# Side-chain edits in a minibinder against ribosomal protein bS6

The site on small ribosomal subunit protein bS6 from a Nitrospinota bacterium posed a problem of mixed chemistry. Methionines and aromatic residues lay across a β-sheet bordered by acidic and basic side chains, so a binder faced both oily surface and charges that are costly to remove from water. All structures and outcomes here were computed, and better or worse reflects predicted interface quality, not measured affinity.

Target sequence: MRQYETMVLLSPELTDETVEEKISGFEKKVTEGGGEVLNVDRWGKKRLAYPIQRQRHGIYFIVTYHSEPVVVADIERDMRIDEETWRYMTVRMDEVLLRKLEKNAKSAAARERESASEGGDGDSQRRPTPASSDNS

Starting binder sequence: GEEEALEAIEAVFSKLREDFSPEQLRGFQEMRRLARSGPITVLFNDVDLSDEEDLVSYVELFPELGKRYKKKLKRR

The predicted pose of the binder on its target:
């Protein structure tokens, strides 16, 4: 299996219920194909950079998932024939580099929290800015 | 494959520049850069390289995707 992200752009005229049905249908196709849904990112209604069918808004969601390539193709075929699904694009991800990016993000967040709290003793790494707790 | 699709889409953008915003063009250029040098591969399974309207249809996704993956791949 490989990791994919599919961004889906739906008609802005859809109700929240129909949008959720689309998302649930996507998730089912992934799991029934033996894959796993990792995350669903609901962006909601957003302004388009270029009108589609004379509409200036669309509803976006992004599914992050593991699946076989043939399952991705099947899902995309279903979206291609669905008139309410205006656009979609799938990106295949390198899981090793993604783990590295996630680790870097966690390190940045931890470092930012330490800086904000004036970081206890955890920073023996000798950052360029010495902690100023000795000013008390 | 992917490289041919990226070149075709870029040619469409260059031909129809009046119809596309600078943001759309930058979004595509960013997606291309990330796809060529980053840990992502854009799938163009349904792209008809001989159909300009098909190629144009991807224009709306590039600004948002470009932002997303630049953020994921951006150094600190």
């Amino acid at each position: 299996m490989r990791q994919y992200e599919t961004m889906v752009l739906l008609s802005p005229e859809l109700t929240d219920e129909t949008v959720e049905e689309k998302i649930s249908g996507f998730e089912k196709k992934v799991t029934e194909g033996g894959g796993e849904v990792l995350n669903v990112d609901r962006w909601g209604k957003k302004r388009l950079a270029y009108p589609i069918q004379r509409q200036r808004h669309g509803i976006y969601f992004i599914v992050t998932y593991h699946s076989e390539p043939v399952v991705v193709a099947d899902i995309e075929r279903d979206m291609r024939i669905d008139e309410e699904t205006w656009r979609y694009m799938t990106v295949r991800m390198d899981e090793v580099l993604l783990r590295k990016l996630e680790k870097n993000a966690k390190s940045a967040a931890a470092r930012e929290r330490e800086s904000a709290s004036e970081g206890g003793d955890g920073d023996s790494q000798r950052r360029p800015t010495p902690a100023s707790s000795d000013n008390s | 494959g992917e490289e041919e699709a990226l070149e075709a889409i870029e040619a469409v953008f260059s031909k129809l520049r009046e119809d596309f915003s600078p943001e759309q063009l930058r979004g595509f250029q960013e997606m291309r850069r990330l796809a060529r040098s980053g840990p992502i591969t854009v799938l163009f399974n349904d792209v008809d390289l001989s159909d300009e309207e098909d190629l144009v249809s991807y224009v709306e996704l590039f600004p948002e995707l470009g932002k997303r993956y630049k953020k994921k791949l951006k150094r600190r």

The 76-residue binder paired a short strand with the target's sheet and laid its third helix across it. Each mutant was made from, and compared with, the best design up to that point, called the template. Edited positions always belong to the binder.

## The C-terminus

Arg76Gln replaced the binder's terminal residue, which only grazed target Ala105 and Ala108. The result was a large predicted gain, and the mutant became the template. Gln76 kept no steady contact. Elsewhere, binder Phe20 reached target Ala49 and binder Arg75 reached target Asn104, while a salt bridge from binder Lys72 to target Glu5 disappeared. Removing a charge from a very basic tail may have helped, but the contacts did not explain so large an effect.

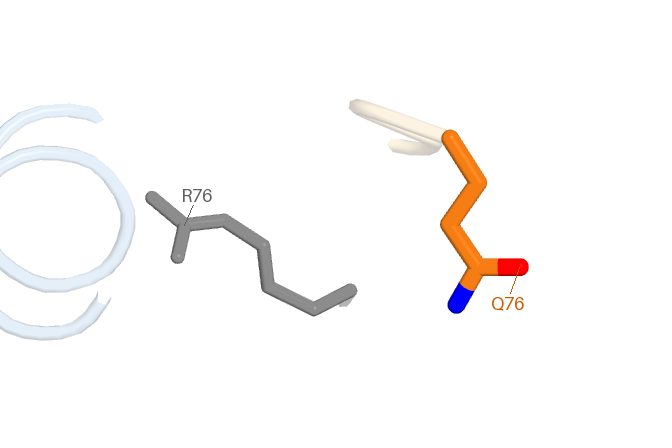
Arg76Gln, with the old binder laid onto the new pose and no target residue near enough to draw; close-ups show old side chains in gray, new ones in orange and target residues in blue. Each close-up shows one of several predicted models, with close polar atoms joined by dashes; some don't hold up in repeat predictions, and the text doesn't count them.

## The sheet face and the paired strand

Leu61Ile altered a third-helix residue that lay against target Met7, Leu9, Tyr60, Arg87, Tyr88 and Met89. This mutant scored far below the template. Isoleucine retained four of those partners but lost Leu9 and Tyr60, suggesting that branching next to the backbone fitted this hollow poorly.

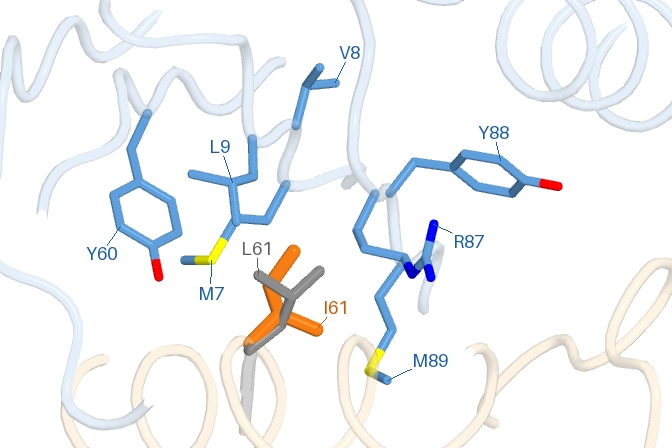
Leu61Ile among target Met7, Leu9, Tyr60, Arg87, Tyr88 and Met89.

Leu61Glu put an acid in place of the same closely surrounded leucine. The modelled interaction became much weaker, and no reliable binding arrangement emerged. Burying a carboxylate among largely nonpolar groups was probably too costly, even with target Arg87 nearby.

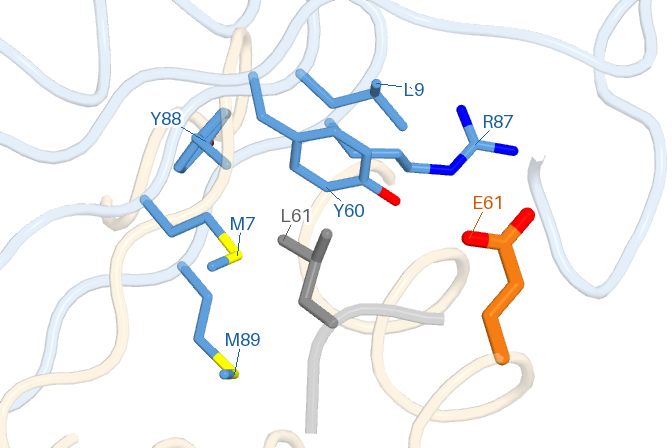
Leu61Glu laid onto the template's pose, near target Met7, Tyr60, Arg87 and Met89.

Ile40Asp changed a residue of the binder's strand that lightly brushed target Val91, Arg92 and Leu97. A large predicted loss followed, and the binder could not be placed with confidence. Aspartate suits β-strands poorly and may have disturbed the backbone hydrogen bonds on either side, from binder Pro39 and Thr41 to target Asp94 and Arg92.

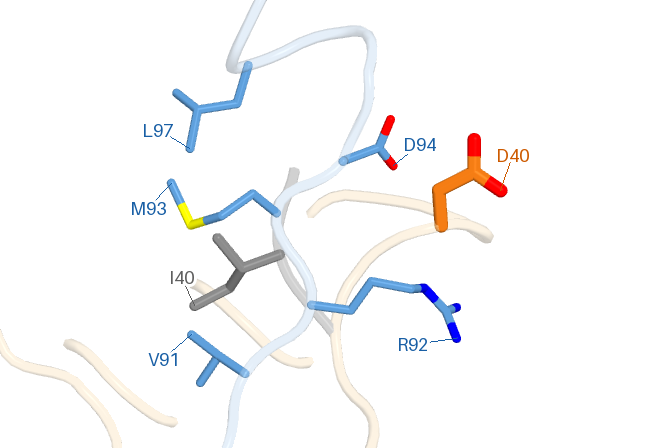
Ile40Asp laid onto the template's pose, beside target Val91, Arg92 and Leu97.

Phe62Pro replaced a third-helix ring that rested on target Met89. The mutant fell far below the template, and its position on the target was uncertain. Proline lacks the amide hydrogen that a helix needs, so the edit probably distorted the helix as well as removing the ring.

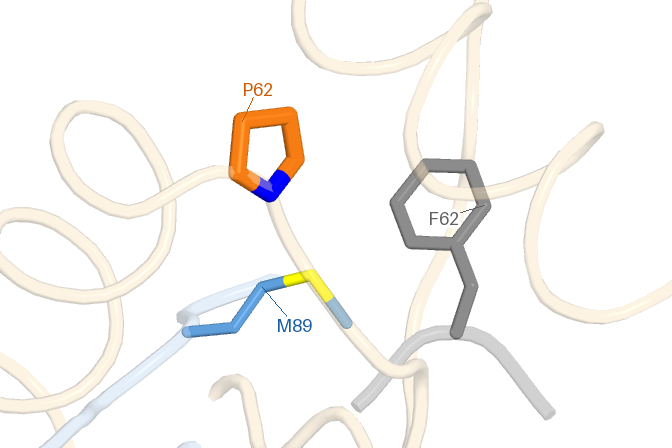
Phe62Pro laid onto the template's pose, with target Met89.

## The target's Tyr50 loop and Arg87

Asp19Tyr enlarged a first-helix residue at the very margin of target Ala49 and Tyr50. It brought a large predicted loss. The new ring found no lasting partner, and binder Leu16, Phe20 and Leu61 lost contact with target Tyr50, Ala49 and Tyr60, respectively. The added bulk may have unsettled the neighbouring packing.

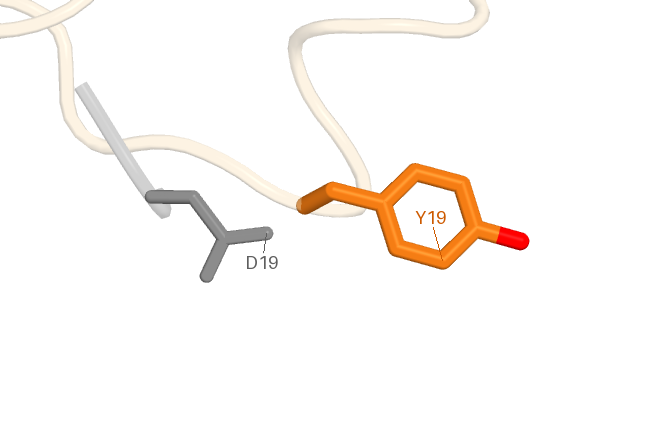
Asp19Tyr, with the old binder laid onto the new pose and no target residue within drawing range.

Leu16Asn and Ser57Asp were made together. Leu16, in the first helix, had leaned on target Tyr50, and Ser57, in the third, had hydrogen-bonded to target Arg87. The modelled interaction got weaker. Asp57 formed a salt bridge with Arg87, whereas Asn16 held no steady contact. The ion pair may not have repaid the lost nonpolar packing, although the two effects could not be separated.

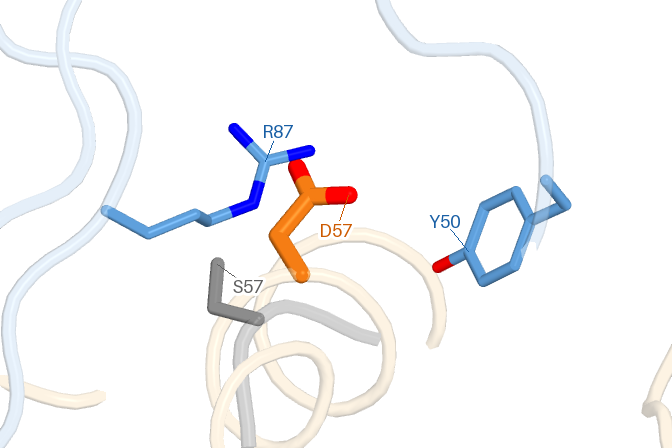
Ser57Asp with target Tyr50 and Arg87.

## Along the third helix

Glu64Leu replaced an acid lying against target Met7 and Trp43. The mutant scored above the template and took its place. Leucine kept both contacts and added target Tyr60, though binder Glu60 lost its contacts with target Leu48 and the Ala49 backbone. A nonpolar side chain probably covered this sulfur-containing, aromatic patch without the cost of stripping water from a charge.

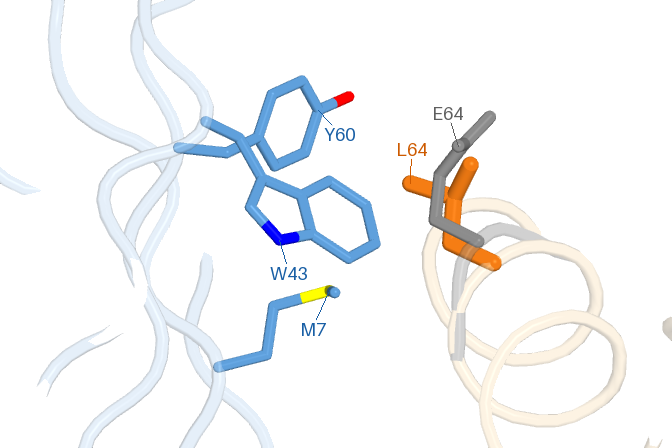
Glu64Leu against target Met7, Trp43 and Tyr60.

Leu73Phe changed a residue that nestled against Leu97, Lys100 and Leu101 of a target helix and made a backbone hydrogen bond to target Asn104. The outcome was a predicted loss. Phenylalanine exchanged all of these for contact with target Leu98, suggesting that the rigid ring could not sit where leucine had.

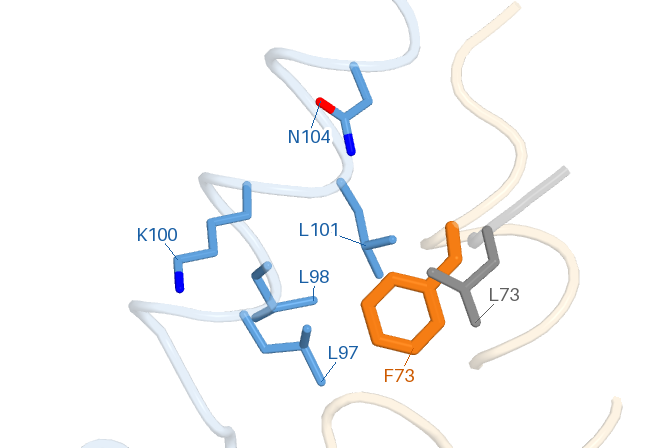
Leu73Phe near target Leu97, Leu98, Lys100, Leu101 and Asn104.

Val56Ile and Lys72Arg came as a pair. Val56 had only skimmed target Tyr50 and Arg87, while Lys72 had touched target Leu101 and hydrogen-bonded through its backbone to target Asn104. The modelled interaction grew stronger, and both edits were carried forward. Ile56 packed against Arg87, and Arg72 traded the lysine's contacts for a salt bridge with target Glu102. Binder Pro39 also reached target Leu98, and binder Glu60 hydrogen-bonded to Tyr50. The slightly longer reach of either new side chain could have been responsible.

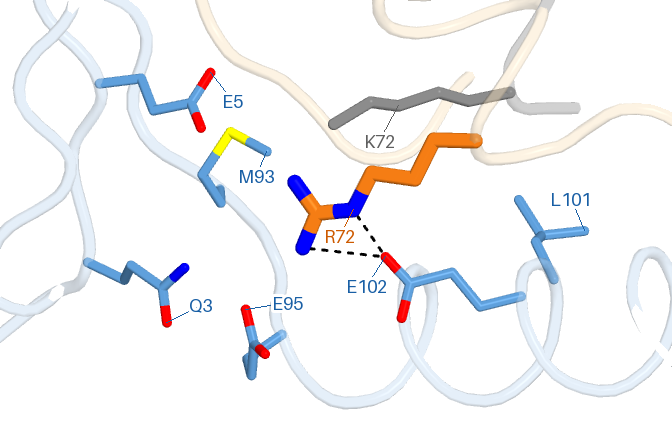
Lys72Arg with target Glu5, Met93, Glu95, Leu101 and Glu102.

## Around the target's Met89

Phe44Leu was combined with Tyr58Arg. Phe44, in a loop, had no steady target contact, and Tyr58, in the third helix, lay on target Met89. Together they produced a large predicted loss. Leu44 likewise made no lasting contact, while Arg58 still touched Met89 and hydrogen-bonded to the target's Tyr88 backbone. Binder Asn45 and Asp54 lost their links to target Glu76 and Arg80, and binder Asp46 approached the like-charged Glu76. This polar border appeared disturbed, but the mutant did not show by which edit.

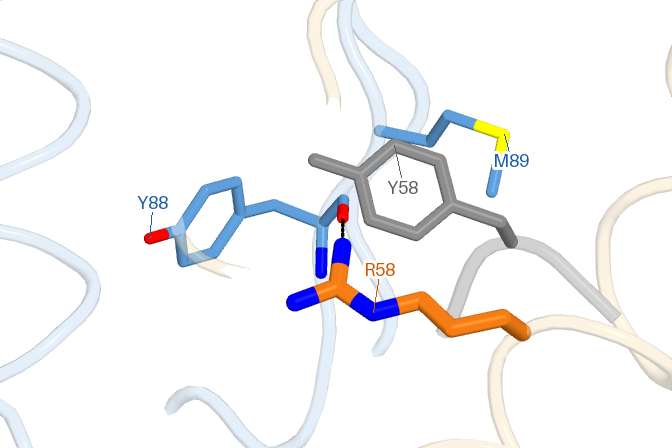
Tyr58Arg in the double mutant, with target Tyr88 and Met89.

Tyr58Arg was then made alone, again replacing the ring on target Met89. It scored far below the template, so this edit sufficed for a large loss. Arginine left Met89, hydrogen-bonded to target Tyr88 and came close to the positive charge of target Arg80. Across both mutants, a flexible cation seemed a poor substitute for an aromatic ring beside a basic border.

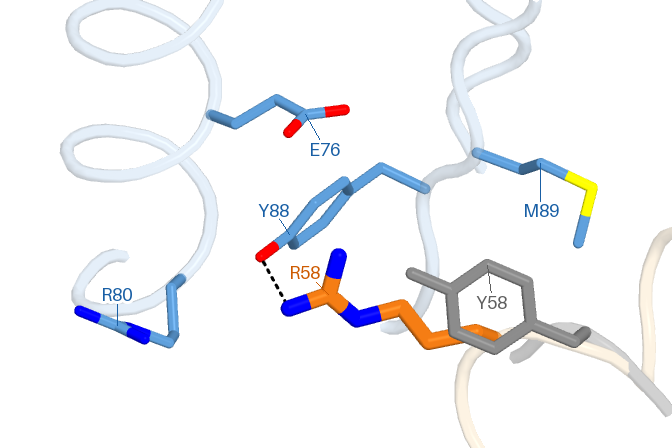
Tyr58Arg alone, with target Glu76, Arg80, Tyr88 and Met89.

Leu65Tyr enlarged a third-helix residue spanning target Met7 and Met89. The modelled interaction was essentially unchanged, and the template was retained. Tyrosine kept both methionines, reached target Val91 and hydrogen-bonded to the target backbone at Glu5, Met7 and Met89. Binder Tyr69 and Arg72 lost packing against target Glu5 and Glu102, which may have offset these additions.

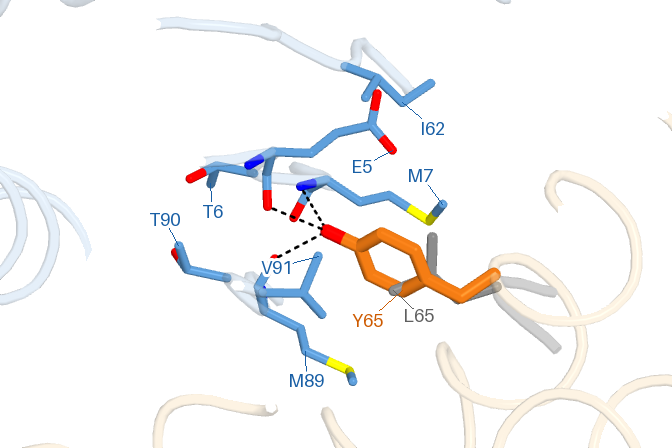
Leu65Tyr near target Glu5, Met7, Met89 and Val91.

## The Tyr50 loop and the sheet face

Phe20Tyr added a hydroxyl to a binder loop residue that rested against target Ala49 and Tyr50. This mutant scored below the template. Tyr20 touched only Ala49, so accommodating the polar group may have drawn the ring away from Tyr50.

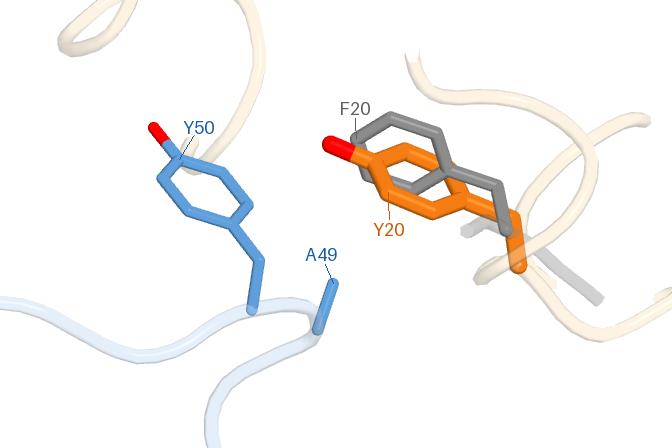
Phe20Tyr beside target Ala49 and Tyr50.

Leu65Ile substituted an isomer for the leucine on target Met7 and Met89. The predicted loss was large. Both methionine contacts persisted, but binder Glu60 lost its hydrogen bond to target Tyr50 and its salt bridge to target Arg87. Branching next to the backbone, which leucine and tyrosine both lack, may have strained the helix; the local contacts gave no explanation.

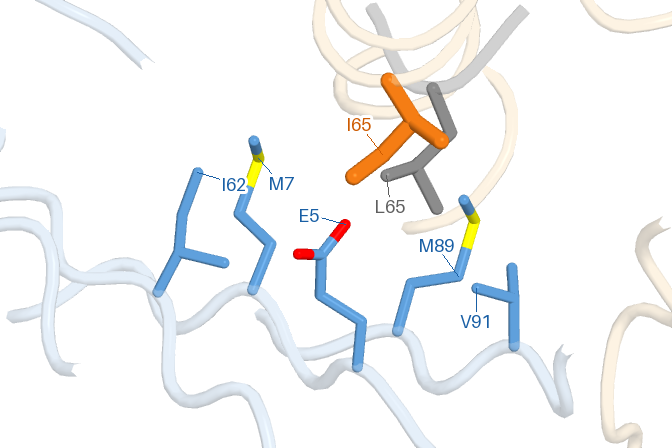
Leu65Ile with target Met7, Met89 and Val91.

Leu61Tyr introduced a ring where the template's leucine met target Met7, Arg87, Tyr88 and Met89. The modelled interaction weakened sharply. Tyrosine added target Tyr60 and hydrogen bonds to the target backbone at Leu9 and Arg87, but the binder shifted, and its Asp46 displaced its Asp54 as the salt-bridge partner of target Arg80. The ring was probably too large to fit without moving the binder.

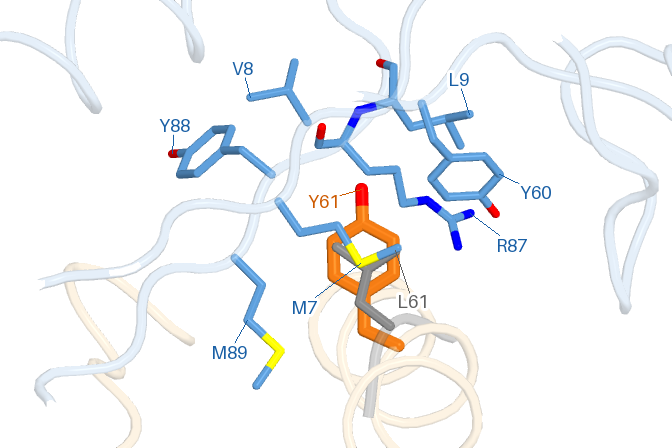
Leu61Tyr among target Met7, Leu9, Tyr60, Arg87, Tyr88 and Met89.

Leu65Ser shortened the side chain covering target Met7 and Met89. The mutant scored far below the template, with no dependable model of the complex. Serine was probably too small and polar to cover the methionines.

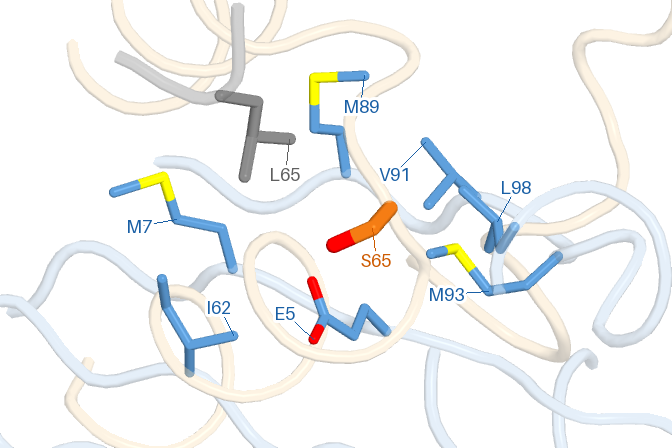
Leu65Ser laid onto the template's pose, near target Met7, Met89 and Val91.

## The resulting interface

The best design carried Val56Ile, Glu64Leu, Lys72Arg and Arg76Gln. It scored far above the starting binder, and its interface was predicted with confidence.

Final binder sequence: GEEEALEAIEAVFSKLREDFSPEQLRGFQEMRRLARSGPITVLFNDVDLSDEEDLISYVELFPLLGKRYKKRLKRQ

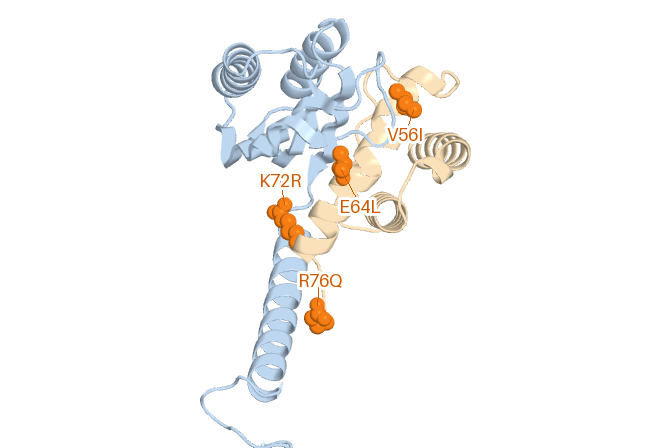
The final complex, with the target in pale blue, the binder in pale orange and side chains differing from the start as orange spheres.

The predictions favored a close-fitting nonpolar helix face over target Met7, Trp43 and Met89, formed by binder Tyr58, Leu61, Phe62, Leu64 and Leu65. Position 61 preferred leucine to every alternative tried, whereas position 65 also accepted tyrosine. Beside this core, the models favored Ile40 in a strand bonded to the target's backbone, Phe20 on target Tyr50, and Leu73 against target Leu101.

Charges sat at the rim, where binder Asp54 met target Arg80, binder Glu60 met target Arg87, binder Arg68 met target Glu5 and Asp41, and binder Arg72 met target Glu102. Ile56 and Arg72 were favored as a pair, and glutamine was preferred to arginine at the terminus.

The predictions disfavored charges at positions 40, 58, 61 and 64, isoleucine at 61 or 65, serine at 65, proline at 62, and added bulk at 19, 61 or 73. Extra hydrogen bonds or salt bridges did not by themselves bring a predicted gain, so the models favored preserving the nonpolar fit before adding polar contacts.